User: How does a binder grip a helical surface where small and greasy side chains lie among charged ones? The target is a co-chaperone DjlA N-terminal domain-containing protein from a Deltaproteobacteria bacterium, and the binder is an 82-residue minibinder.

Target: MVDRASLAADFMYLTQFGFESAPPKTNPEIVNSMVKAVFSVINGDGKITPRERAWVKGYFATKGYPEDVVDSIDTMQALPVEDIVALMAESILRFGANLLLYDAIRAASADGKYPDGERTSVTRVAAALGVSSNTVTAIEKLVVEEEELLARRVALLFPHGHPNLADRYRR

Starting binder: RRRLTRAERRAERRGQSPRYQELFDALEAAYEALMRALGKNSEEELDEFLEEQEIDLDGATEDQLASFLRQVRAVYKVVAKR

Advisor: It has to cover nonpolar patches, such as target V85, A86, A89, L93 and L129, while accommodating the charges of D83, E90 and R94. The starting design approaches them mainly with helices 2, 3 and 4. All structures and binding changes here are computed, not measured.

User: Binder R82, in a loop, forms a salt bridge with target D83 and rests against A86. What does R82W do?

Advisor: It is predicted to weaken binding. The candidate has no reliable placement, so its contacts are unknown. Tryptophan cannot replace the charge pairing, which may be the cost.

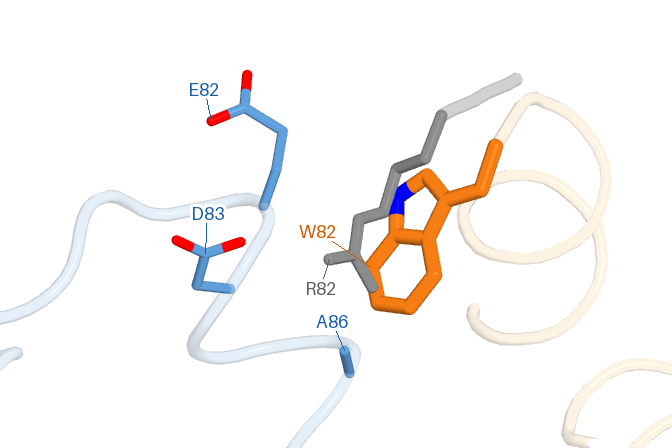
R82W near target E82, D83 and A86, with the old side chain gray, the new one orange and target residues blue. Only one of the repeated predictions is pictured each time, with dashes for its possible hydrogen bonds; only those that persist from model to model count as bonds in the text.

User: Q71, on binder helix 4, lies against target G130. How about Q71W?

Advisor: This mutation is predicted to weaken binding greatly, and the docking becomes uncertain. A rigid indole may be too bulky so close to the target's loop.

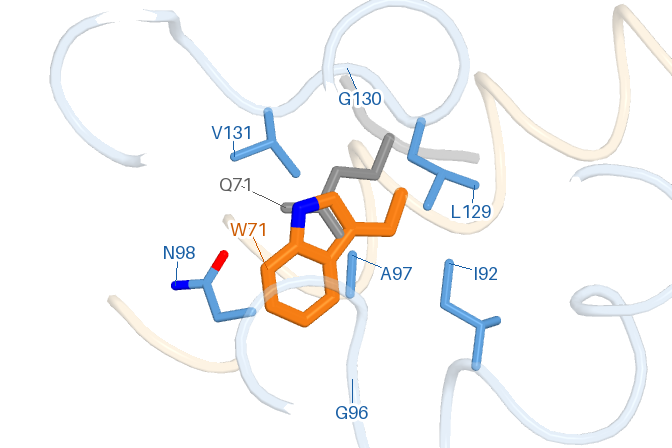
Q71W with target A97, N98, L129 and G130.

User: And L38F? That leucine, on binder helix 2, touches target A89.

Advisor: The candidate is predicted to weaken binding, again without a trustworthy arrangement. Perhaps a flat ring fits here less readily than a nonaromatic chain. The starting sequence remains the working design.

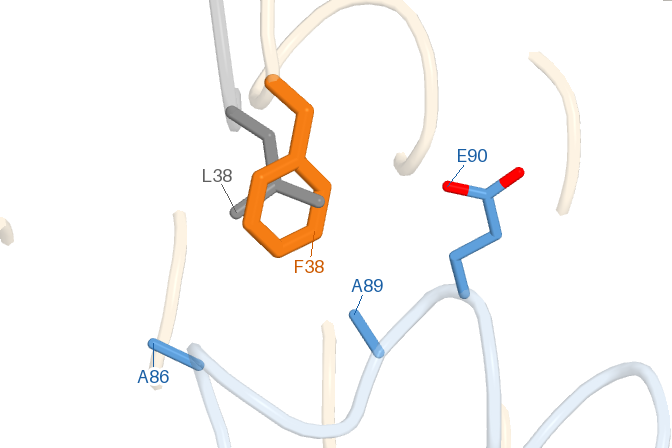
L38F with target A86, A89 and E90.

User: Q53, on binder helix 3, contacts target L93. What happens with Q53M?

Advisor: It is predicted to strengthen binding and enters the working design. Methionine keeps the L93 contact, and its nonpolar chain probably suits a leucine better than an amide does. Elsewhere, binder D56 loses its packing against target R94, and binder V79 leaves target A86.

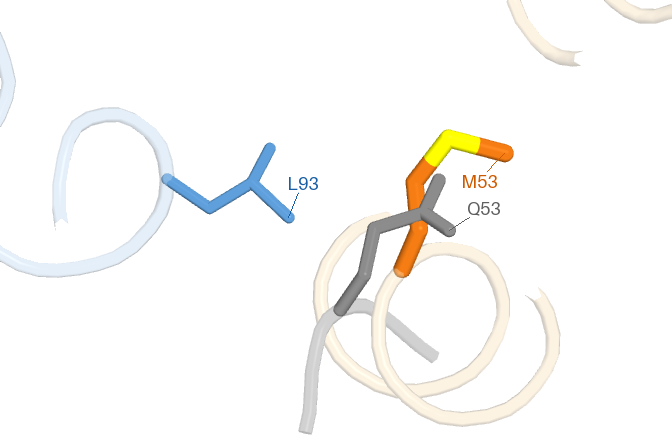
Q53M beside target L93.

User: A37, on binder helix 2, has no lasting contact with the target. What about A37V?

Advisor: Valine is predicted to strengthen binding, so it is kept. It makes no lasting contact either, suggesting an indirect effect. Binder F68, V75 and V79 gain contacts with target R94, L93 and A86 respectively, while binder Y31 leaves L93 and the salt bridges from binder K40 and E52 disappear.

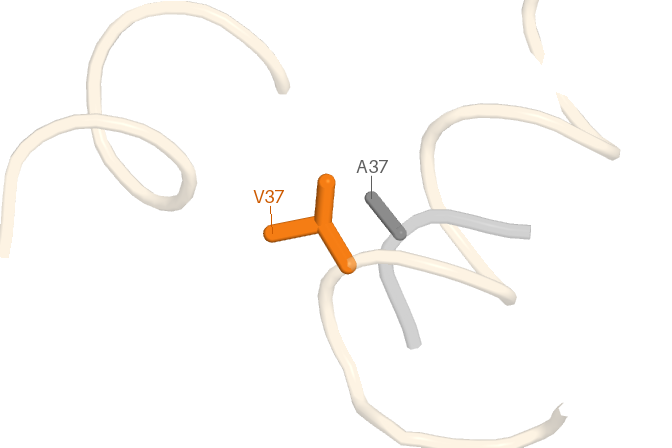
A37V, with no target residue close enough to draw.

User: On binder helix 4, F68 touches target L93 and R94, Q71 now touches L129, and A74 grazes A128, L129 and G130. What of F68M, Q71Y and A74Q together?

Advisor: The set is predicted to weaken binding sharply and is dropped. No dependable complex emerges. An aromatic at 71 may again cause crowding, but the mutations cannot be judged separately.

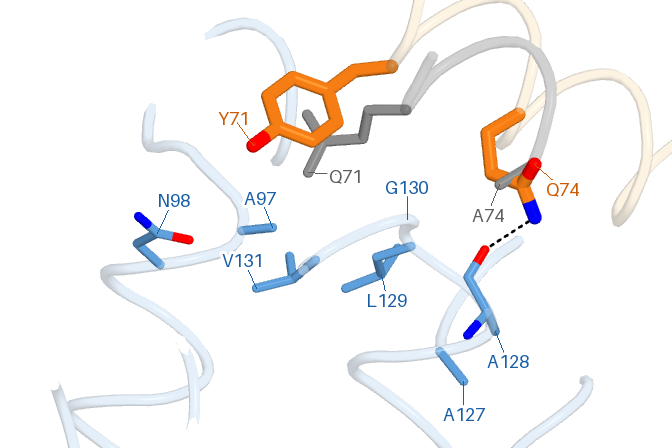
Q71Y and A74Q with target A128, L129 and G130.

User: Binder L38 now lies against target A89 and E90. How does L38R fare?

Advisor: It is predicted to weaken binding by a wide margin. Arginine keeps those contacts and adds a salt bridge to E90. Other contacts appear too, but binder V75 loses target L93 and L129, and binder F68 loses R94. The new charge pair may not repay the disturbed packing of helix 4.

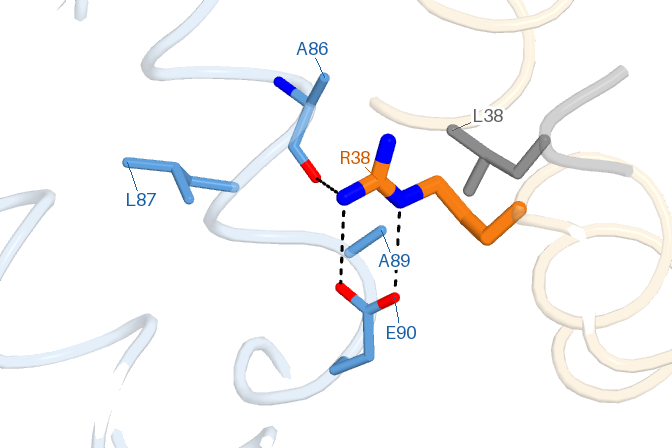
L38R with target A86, A89 and E90.

User: V79, on binder helix 4, meets target A86. What does V79L change?

Advisor: This candidate is predicted to strengthen binding and becomes the working design. Leucine touches V85 as well as A86, so its longer reach probably covers more of that nonpolar patch.

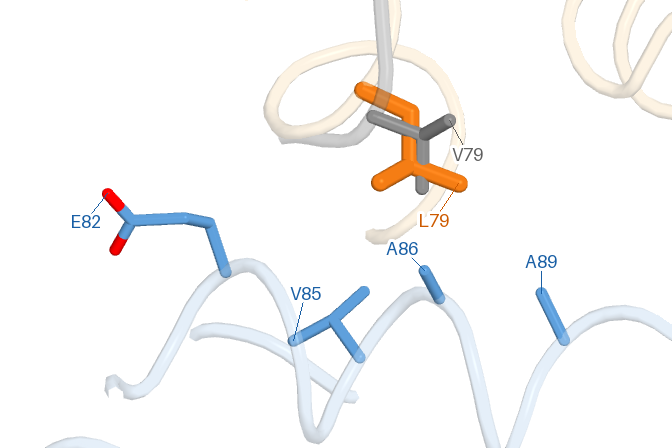
V79L with target V85, A86 and A89.

User: With L79 in place, binder L38 still touches target A89 and E90. What does L38R do in this setting?

Advisor: Here too it is predicted to weaken binding greatly, and leucine stays. The E90 salt bridge forms, but target R94 loses its backbone hydrogen bond with binder D56 and its packing with binder L57 and F68. Those losses may outweigh the gains, which include new contacts at target L93.

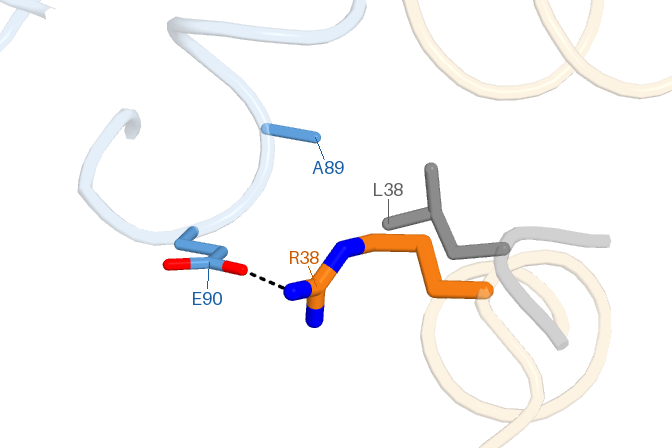
L38R beside target A89 and E90.

User: Binder Q71 contacts target L93, L129 and G130 and hydrogen-bonds to the L129 backbone. Binder V75 touches V85, L93 and L129, and binder L79 touches V85 and A86. What about Q71L, V75Y and L79K?

Advisor: Together they are predicted to weaken binding severely, leaving the placement unresolved. They remove a hydrogen-bonding amide, add bulk and put a charge against nonpolar surface. Any of these could be responsible.

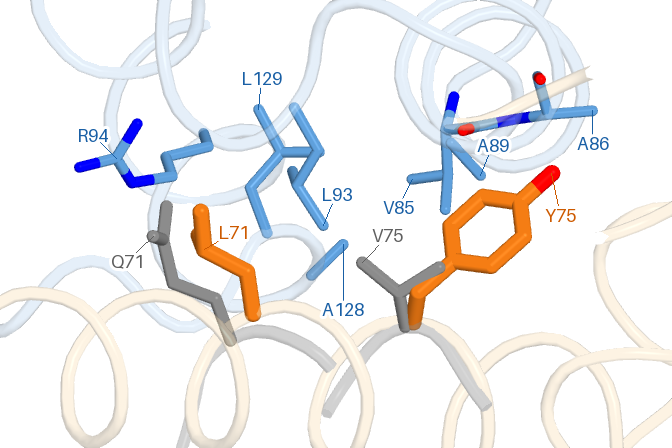
V75Y and Q71L, laid onto the earlier design's pose, with target V85, A89, L93 and L129.

User: Consider L38Q, F68L and L79V. Binder L38 touches target A89 and E90, F68 touches L93 and R94, and L79 touches V85 and A86.

Advisor: The combination is predicted to weaken binding and is set aside. Q38 only brushes target A89, E90 and L93, L68 brushes G96, and V79 brushes A86 and A89. Looser packing is a plausible cause, though no single mutation can be blamed.

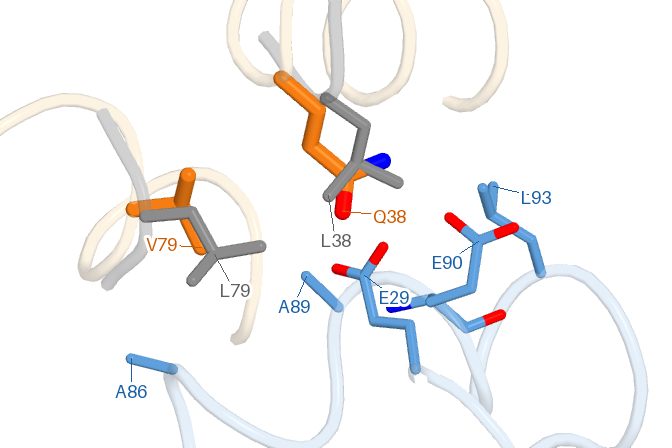
L38Q and L79V, with the old binder laid onto the new pose, near target A86, A89, E90 and L93.

User: R70, on binder helix 4, only skims target G130. What follows from R70A?

Advisor: It is predicted to weaken binding substantially and is not kept. Alanine skims G130 too, so the local contact explains little. The interface rearranges, with binder Y31 and L34 reaching target L93 while binder D56 and L57 lose their hold on R94.

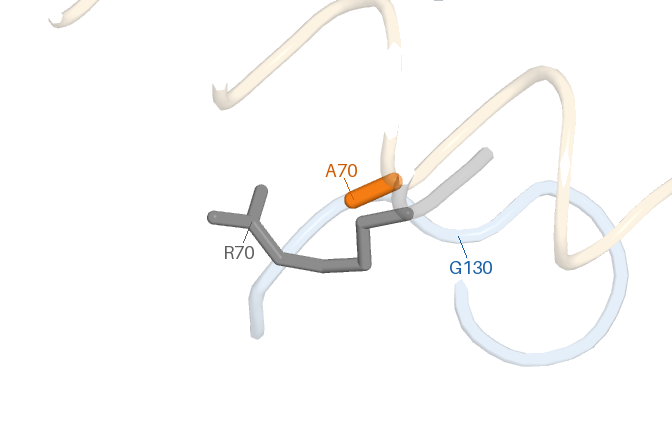
R70A beside target G130.

User: R9, on binder helix 1, makes no consistent target contact. And R9A?

Advisor: That mutation is also predicted to weaken binding greatly, so arginine stays. A9 remains off the interface, and much the same rearrangement appears around target L93 and R94. An effect on the binder's fold or charge is possible, but the contacts do not settle it.

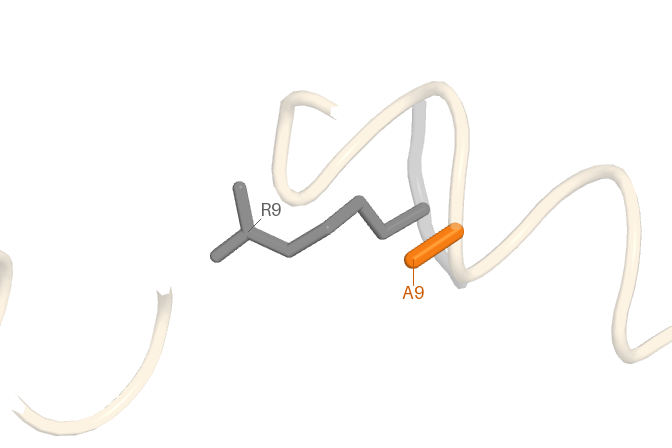
R9A, with the old binder laid onto the new pose and no target residue close enough to draw.

User: What about L38R, D58A and R70A together? Binder L38 touches target A89 and E90, D58 sits in a loop without stable target contact, and R70 skims G130.

Advisor: This candidate is predicted to strengthen binding greatly and becomes the working design. The binder shifts, and R38 forms salt bridges with target E29 and E90. A58 stays off the target, while A70 grazes L129 and G130. Binder A30 and F49 gain contact with target L93, as D56, L57 and F68 let go of R94.

L38R and R70A were each unfavorable alone, and D58A has no separate test, so the credit belongs to the set. The shift may let arginine reach an acidic partner it previously missed.

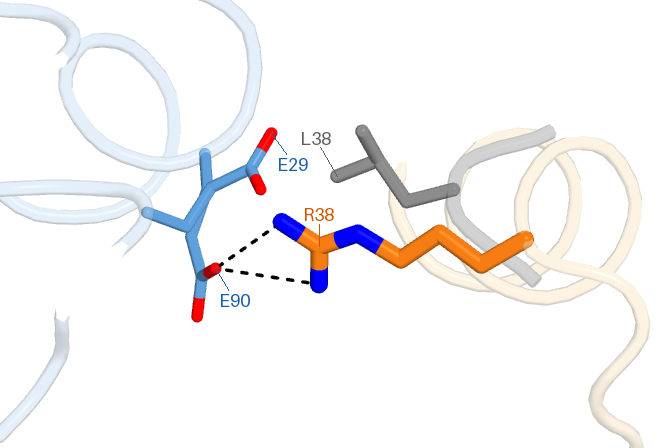
L38R, with the old binder laid onto the new pose, near target E29 and E90.

User: Binder F68 now rests against target L93 and G96. What does F68W do?

Advisor: It is predicted to weaken binding markedly. Tryptophan keeps L93 but touches F95 in place of G96. Binder A30, L34 and F49 lose contacts with target L93, E90 and R94 respectively, although others form. The larger ring may nudge the binder out of its fit.

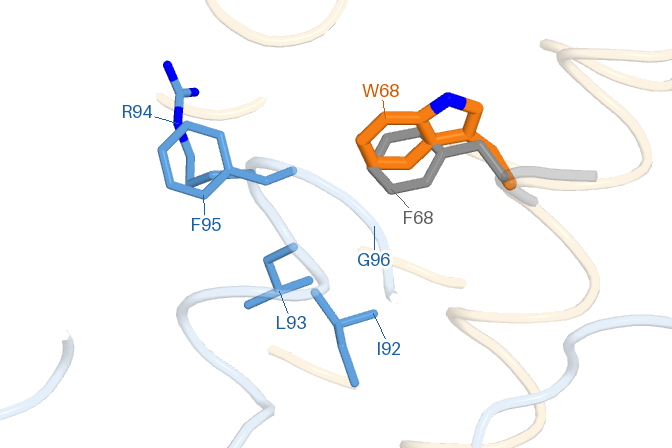
F68W with target L93, F95 and G96.

User: Which design comes out best overall?

Advisor: The one carrying A37V, L38R, Q53M, D58A, R70A and V79L. It is predicted to bind far more strongly than the start, with a confidently modelled interface.

Final binder: RRRLTRAERRAERRGQSPRYQELFDALEAAYEALMRVRGKNSEEELDEFLEEMEIDLAGATEDQLASFLAQVRAVYKVLAKR

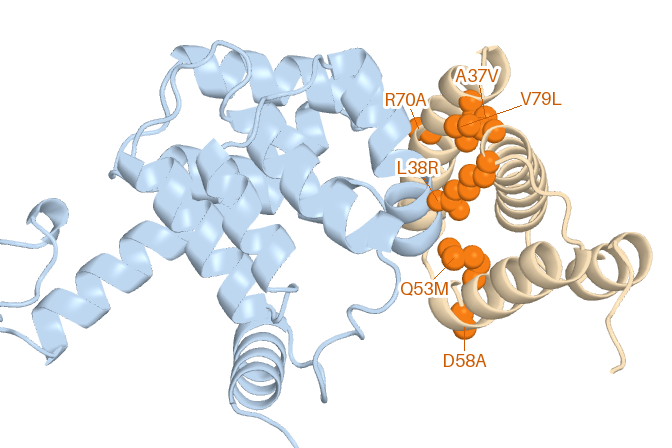
The final complex, with the target pale blue, the binder pale orange and side chains that differ from the start as orange spheres.

User: So what does this target want from a binder?

Advisor: The predictions favor nonpolar cover with charge pairs around it. Target L93 is central, surrounded by binder A30, F49, F68, V72 and V75. Binder V75, V78 and L79 cover the stretch from target V85 to A89, and binder A74 meets L129. Leucine is favored over valine at binder position 79, and methionine over glutamine at 53, where it ends up against target R94.

Among the polar contacts, binder Q71 hydrogen-bonds to target N98 and the A97 backbone, binder E52 pairs with target R94, and binder R38 pairs with target E29 and E90. That arginine is favored only in the company of D58A and R70A.

The predictions argue against tryptophan at binder positions 68, 71 and 82, phenylalanine at 38, and alanine in place of R9. They also discourage judging a mutation by its own contacts alone, since a new salt bridge can come with lost packing elsewhere, and a residue away from the interface can still matter.